# Nanobody substitutions against a Rhizobium NIPSNAP family protein

Target, a NIPSNAP family protein from Rhizobium: MITCHLRYIIDAYKIAEFEDYARRWIPIVNRMGGTHHGYFLPSEGASNVAVALFSFPSFTAYEAYRNRMAADAECQATLELEAKNRSIISYERSFMRPVLG

Starting nanobody (both chains numbered sequentially): QVQLQESGGGLVQAGGSLRLSCAASAALSGFILVGWYRQAPGKERAAAAAASNDGDGDAADSVKGRFTISRDNAKNTVYLQMNSLKPEDTAVYYCAADSSFRLGGRYWGQGTQVTVSS

Co-folded model of the target and the binder:
Amino acid sequence: MITCHLRYIIDAYKIAEFEDYARRWIPIVNRMGGTHHGYFLPSEGASNVAVALFSFPSFTAYEAYRNRMAADAECQATLELEAKNRSIISYERSFMRPVLG
Amino acid sequence: QVQLQESGGGLVQAGGSLRLSCAASAALSGFILVGWYRQAPGKERAAAAAASNDGDGDAADSVKGRFTISRDNAKNTVYLQMNSLKPEDTAVYYCAADSSFRLGGRYWGQGTQVTVSS
């Protein structure tokens, strides 16, 4: 089991656009063999930092997801919408070993 | 622009071994995940093995215990060691890499043919 951690620097004036992006992405991961743990948007603290976490059984399962998303119309539409909105300024992706209980 | 170049494919008898190489034009530390895919004739391309930047890796169940992904930082190269090869492993093998700074994008090599005869 591996967990993908994404830390986003977002445009604080475009939180609604980022939230829409996040709501679209959660079910995509879930139907492609992952488990999405959610997006975590600013509340108290930095106004422009968001986090997302999702898990796959293995790195190879994550690679299979990446291959599927390249050919998936919903994934491509979501990425095109974000390219237009530009709510994400930058992000860093990393992998973690989960302890979930 | 990052270039990936596979090599090491060829014809091998069943039970044999091959080591595939994937040379990257940029430092491997710039890729958070690298992987090997294969596409057999008439089949969809499927993930065979993948490794994180820190060297942790795994292989698909169909090749687990026979295929091992590794890397050589000095040569800026990712390897796929394939042991106990079977005719069903016959495929074009592709290297792929994810950069952490691109949404939705990844880099691919051109592929190298592996043919396993009975």
């Amino acid at each position: 089991m591996i967990t993908c951690h994404l830390r986003y620097i977002i445009d604080a004036y475009k939180i609604a656009e980022f939230e829409d992006y996040a709501r679209r992405w959660i079910p995509i991961v879930n139907r492609m063999g992952g488990t999405h743990h959610g997006y975590f948007l600013p509340s108290e603290g930095a106004s422009n930092v968001a986090v997302a976490l999702f898990s796959f059984p293995s790195f190879t399962a994550y690679e299979a997801y990446r291959n599927r998303m390249a050919a998936d119309a919903e994934c491509q539409a979501t990425l095109e919408l974000e390219a237009k909105n530009r709510s994400i300024i930058s992000y860093e992706r990393s992998f973690m070993r989960p302890v979930l209980g | 622009q990052v270039q990936l170049q596979e090599s090491g494919g060829g014809l091998v008898q069943a039970g044999g071994s091959l080591r595939l190489s994937c040379a990257a034009s940029a430092a491997l530390s710039g890729f958070i995940l690298v992987g090997w895919y294969r596409q057999a004739p008439g089949k969809e391309r499927a993930a065979a093995a993948a490794a994180s930047n820190d060297g942790d890796g795994d292989a698909a169940d169909s090749v687990k215990g026979r295929f091992t992904i590794s890397r050589d930082n000095a040569k800026n190269t990712v390897y796929l060691q394939m042991n106990s090869l079977k005719p069903e492993d016959t495929a074009v093998y592709y290297c792929a890499a994810d950069s952490s700074f691109r949404l939705g994008g990844r880099y691919w090599g051109q592929g190298t043919q592996v043919t396993v005869s009975s």

All structures and binding effects described here were computed, and none was measured in a laboratory.

## D to N at position 56, S to N at position 99

The binder's D56, in CDR2, rested against target F59, while S99, in CDR3, hydrogen-bonded through its backbone to target R93. The candidate ranked level with the starting design, which remained the reference. N56 only grazed F59, and N99 kept the bond, which needs no particular side chain.

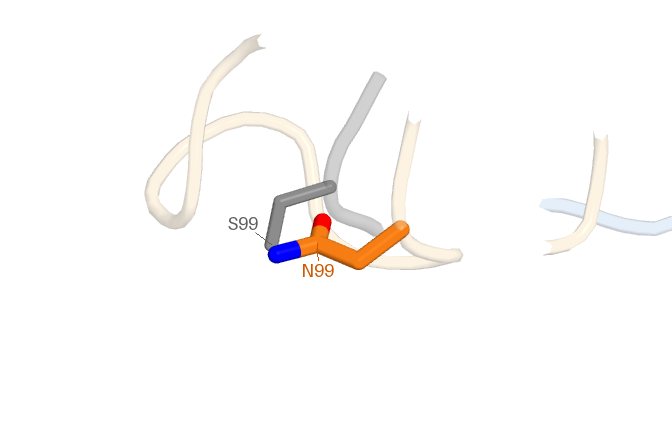
S to N at position 99, with no target residue near enough to draw; close-ups show old side chains gray, new ones orange and target residues blue. In every panel, a dashed line is a polar contact in that particular model; the text counts only contacts that most of the models share.

## D to S at position 56, D to E at position 58

Beside D56, the binder's D58 lay against target S58 and F59 and hydrogen-bonded to F59 and T60. The pair was computed to be unfavorable and was dropped. Its placement was uncertain, but the longer glutamate may have fitted aspartate's bonding network poorly.

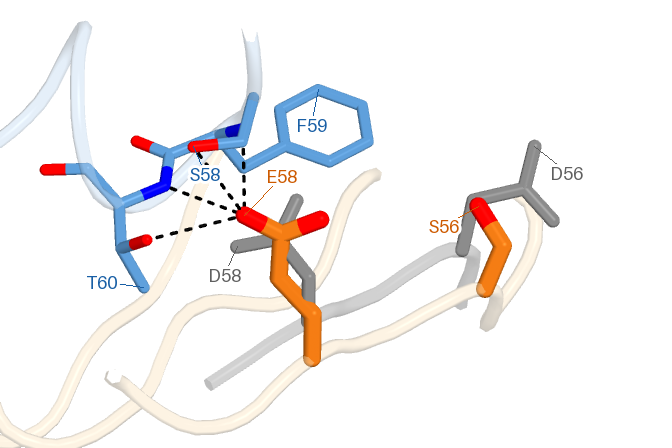
The substitutions at 56 and 58, with target S58, F59 and T60.

## D to F at position 98, S to T at position 99

The binder's D98, next to S99, formed a salt bridge with target R66 and touched R93, close to the like-charged E63. This candidate ranked far worse, with no reliable binding geometry. Removing an acid from between two arginines was a plausible cause, though threonine may have contributed.

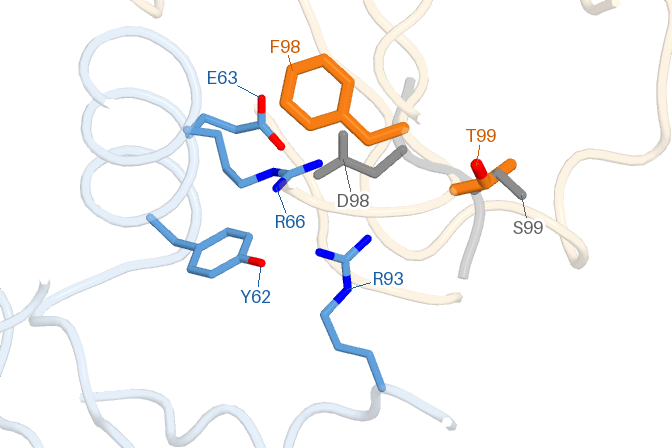
The substitutions at 98 and 99, overlaid on the earlier pose, with target Y62, E63, R66 and R93.

## L to G at position 33, L to K at position 103

In CDR1, L33 nestled among target F59, Y62, E63 and F95; in CDR3, L103 touched target Y91 and made a backbone bond to it. These substitutions were predicted to diminish binding sharply. No dependable pose emerged. Glycine probably left an aromatic hollow unfilled, and lysine put a charge where a nonpolar group had been.

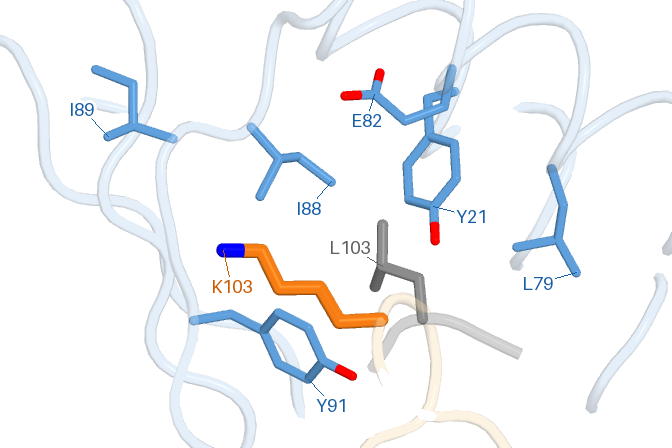
L to K at position 103, overlaid on the earlier pose, with target Y21, L79, E82, I88, I89 and Y91.

## I to V at position 32, D to E at position 98

The binder's I32 leaned on target R93 and F95, and D98 paired with R66. Predicted binding was essentially unchanged, so the starting design stayed the reference. V32 touched S94 and F95, while E98 formed salt bridges with both R66 and R93, a gain that brought no net benefit here.

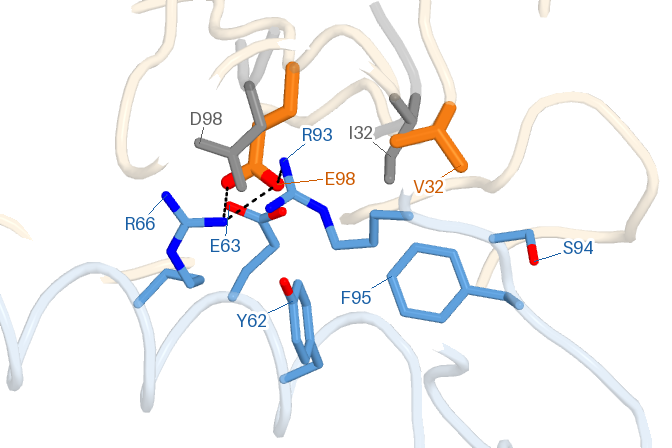
The substitutions at 32 and 98, with target Y62, E63, R66, R93, S94 and F95.

## D to P at position 56, F to V at position 101

D56 contacted target F59, whereas the binder's F101 only brushed Y91. The result was computed to be neutral and was not kept. Both new residues made marginal contact, suggesting peripheral positions, although binder A50 and D58 lost backbone bonds to target T60.

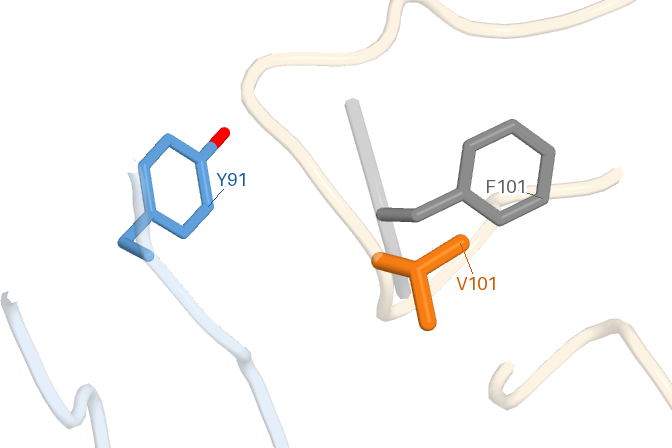
F to V at position 101 near target Y91, with the old binder overlaid on the new pose.

## D to E at position 58, L to Y at position 103, G to L at position 104

D58 bonded to target F59 and T60, L103 met Y91, and G104 skimmed R66 and L79. The candidate ranked far below the reference and could not be placed with confidence. Glutamate again accompanied a loss, but two bulkier CDR3 residues could also have crowded the interface.

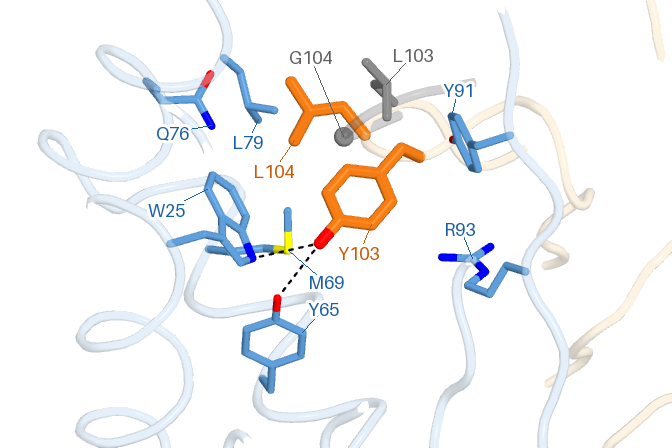
The substitutions at 103 and 104, with target W25, Y65, M69, Q76, L79, Y91 and R93.

## D to E at position 98, S to Q at position 100

D98 paired with target R66, while the binder's S100 scarcely reached Y91 and R93. Together the substitutions were predicted to boost binding, and this candidate became the reference. E98 bridged both arginines, and Q100 lay against target E92 with a backbone-to-backbone bond to R93. Since E98 had been neutral alongside V32, glutamine's hold on this strand probably mattered, alone or with E98.

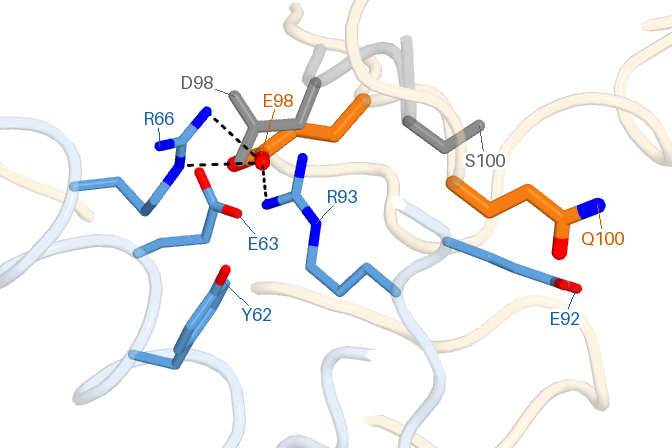
The substitutions at 98 and 100, with target Y62, E63, R66, E92 and R93.

## S to H at position 99, R to T at position 106

S99 made its backbone bond to target R93; the binder's R106 formed a salt bridge with E63 and bonded to the backbone of R66. The candidate ranked worse and was set aside. H99 preserved its bond, but T106 retained only a faint contact with R66. Either those lost interactions or histidine's bulk could have been responsible.

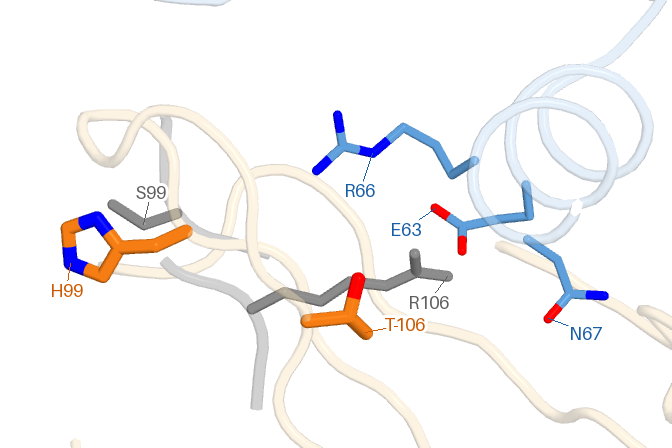
The substitutions at 99 and 106, with target E63, R66 and N67.

## G to A at position 35, L to M at position 103

In the current reference, neither G35 in CDR1 nor L103 touched the target consistently. This pair was computed to be favorable and was carried forward. A35 met target E63, and M103 lay against Y21 and Y91 with a backbone bond to Y91, although binder Q100 lost contact with E92. A methyl group and a flexible nonpolar chain may have filled small gaps.

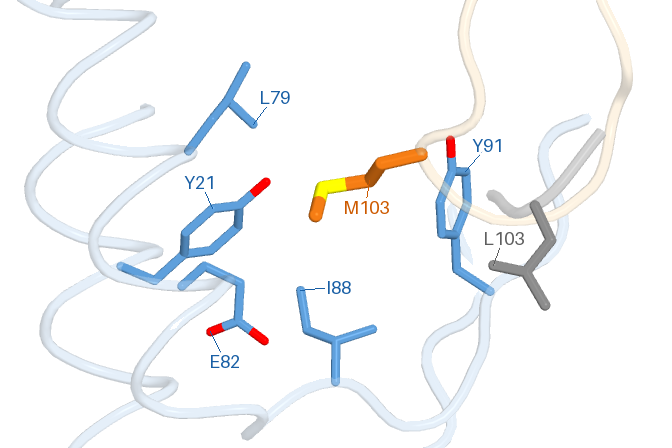
L to M at position 103, with target Y21, L79, E82, I88 and Y91 and the old binder overlaid on the new pose.

## I to W at position 32, A to I at position 50

I32 lay along target R93, S94 and F95. In CDR2, A50 touched F59 and E63 and made a backbone bond to T60. A large drop in binding was predicted, with no trustworthy pose. Both substitutions added bulk at close contacts, so crowding was a likely explanation.

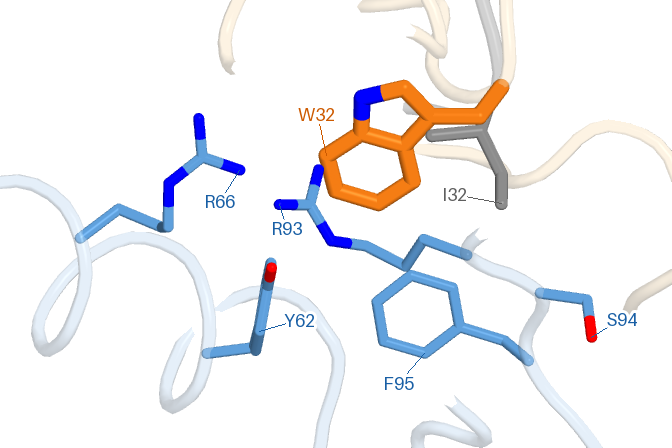
I to W at position 32, with target Y62, R66, R93, S94 and F95.

## F to R at position 101, M to L at position 103

F101 now rested on target E92, and M103 on Y21 and Y91. The candidate ranked about the same, leaving the reference in place. R101 made only glancing contacts, and L103 touched just Y91. That leucine could return without net cost hinted that A35 had mattered in the earlier gain.

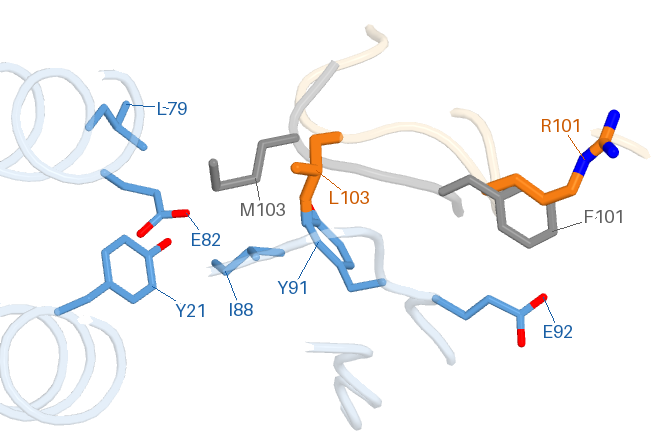
The substitutions at 101 and 103, with target Y21, L79, E82, I88, Y91 and E92.

## S to W at position 52, R to M at position 106

The binder's S52, in CDR2, sat against target F59, while R106 paired with E63 and contacted R66 and N67. The combination was computed to be strongly unfavorable, and its geometry was unresolved. Tryptophan may have been too large beside F59, though methionine also removed a charge.

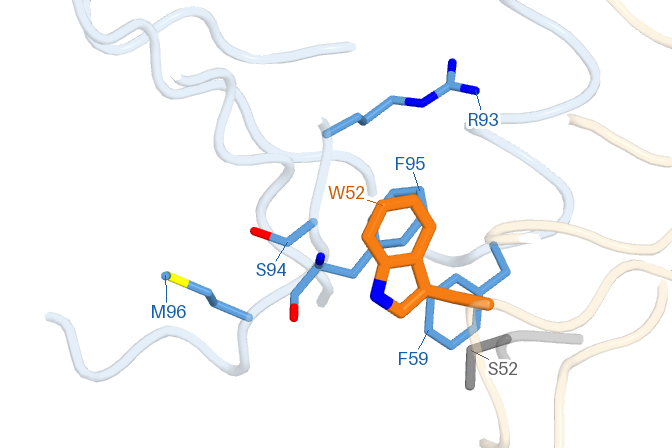
S to W at position 52, overlaid on the earlier pose, with target F59, R93, S94, F95 and M96.

## L to Y at position 33, R to Y at position 102

L33 occupied the hollow lined by target F59, Y62, E63 and F95, and the binder's R102 made a backbone bond to Y91. The double tyrosine candidate ranked far worse and had no convincing pose. Together with the glycine result, this suggested that the hollow suited a medium-sized side chain, although position 33 never changed alone.

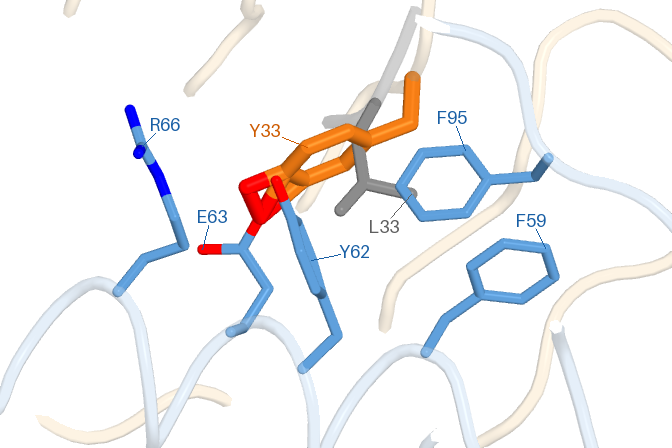
L to Y at position 33, with target F59, Y62, E63, R66 and F95.

## I to V at position 32, G to V at position 104, R to P at position 106

I32 touched target R93 through F95, G104 grazed R66 and Y91, and R106 held E63, R66 and N67. The three substitutions were predicted to boost binding and entered the reference. V32 kept R93 and F95, while V104 and P106 hardly met R66. Binder E98 and Q100 gained contacts, but R102 and M103 lost backbone bonds to Y91. The salt bridge from 106 was evidently dispensable here; perhaps valine and proline stiffened CDR3 in a useful shape.

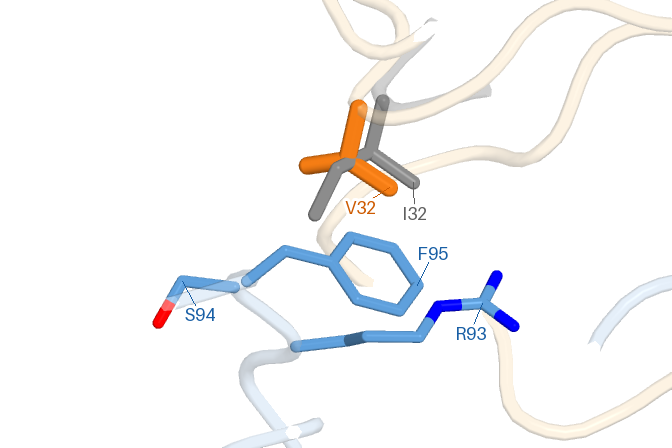
I to V at position 32, with target R93, S94 and F95.

## D to E at position 58, F to H at position 101

D58 still bonded to target F59 and T60, and F101 touched E92. This candidate was computed to be highly unfavorable. H101 kept E92 and added a bond to Y91's backbone. E58 bonded to target S58 and F59 but lost every bond to T60, as did binder A50. Because position 101 had tolerated other residues, the extra length at 58 was the likelier cause.

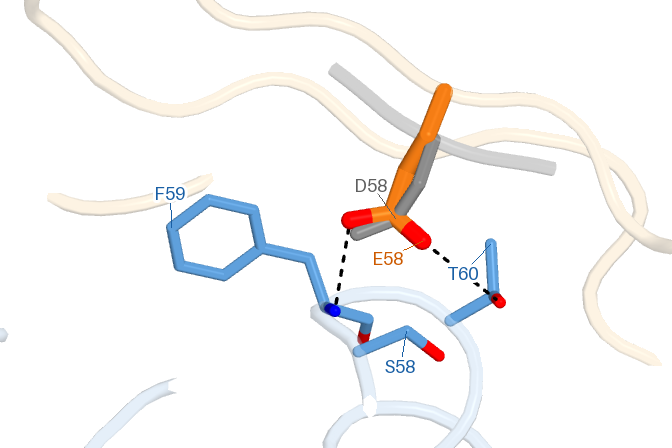
D to E at position 58, with target S58, F59 and T60.

## S to E at position 52, A to G at position 59

S52 adjoined target F59, and the binder's A59 just reached T60. Predicted binding diminished greatly, and no pose was dependable. A larger, charged residue probably suited the aromatic surface poorly, while glycine may have loosened CDR2.

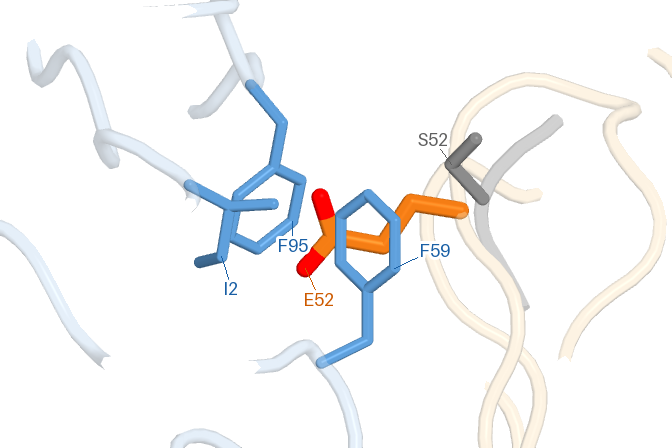
S to E at position 52, overlaid on the earlier pose, with target I2, F59 and F95.

## N to R at position 53, S to D at position 99

The binder's N53, in CDR2, had no lasting target contact, and S99 bonded through its backbone to target R93. The candidate ranked better and became the reference. R53 also stayed clear of the target, and D99 kept the same bond, so the contacts did not explain the gain. Attraction between aspartate and R93 was one possibility.

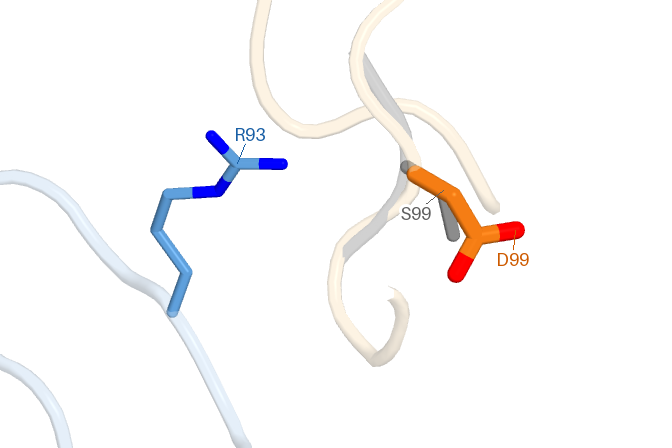
S to D at position 99, with target R93.

## What the predictions favored

That last candidate was the best overall, ranking far better than the start, with a confidently modelled interface. It carried the substitutions V32, A35, R53, E98, D99, Q100, M103, V104 and P106.

Final nanobody: QVQLQESGGGLVQAGGSLRLSCAASAALSGFVLVAWYRQAPGKERAAAAAASRDGDGDAADSVKGRFTISRDNAKNTVYLQMNSLKPEDTAVYYCAAEDQFRMVGPYWGQGTQVTVSS

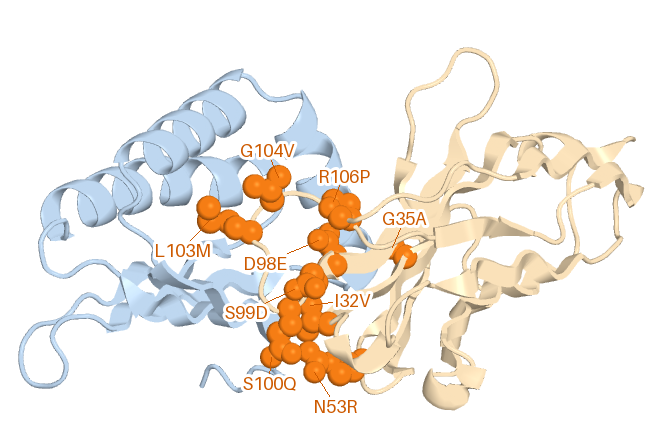
The final complex, with the target pale blue, the binder pale orange and substituted side chains as orange spheres.

Around target F59, Y62, E63 and F95, the predictions favored compact binder residues: valine or isoleucine at 32, leucine at 33, alanine at 35 and 50, and serine at 52. Aspartate at 58 held target T60. Framework Y37 and R45, never varied, hydrogen-bonded to target E63 and N67, respectively.

In CDR3, they favored glutamate at 98 between target R66 and R93, backbone bonds from D99, Q100 and R102 to R93, glutamine at 100 against E92, and methionine or leucine at 103 against Y91. Valine at 104 and proline at 106 were favored together, and positions 56 and 101 appeared tolerant.

Since substitutions always came in groups, individual blame remained an inference. The predictions nevertheless argued against glutamate at 58, removing the acid at 98, glycine or tyrosine at 33, lysine or tyrosine at 103, and bulkier residues at 32, 50 and 52.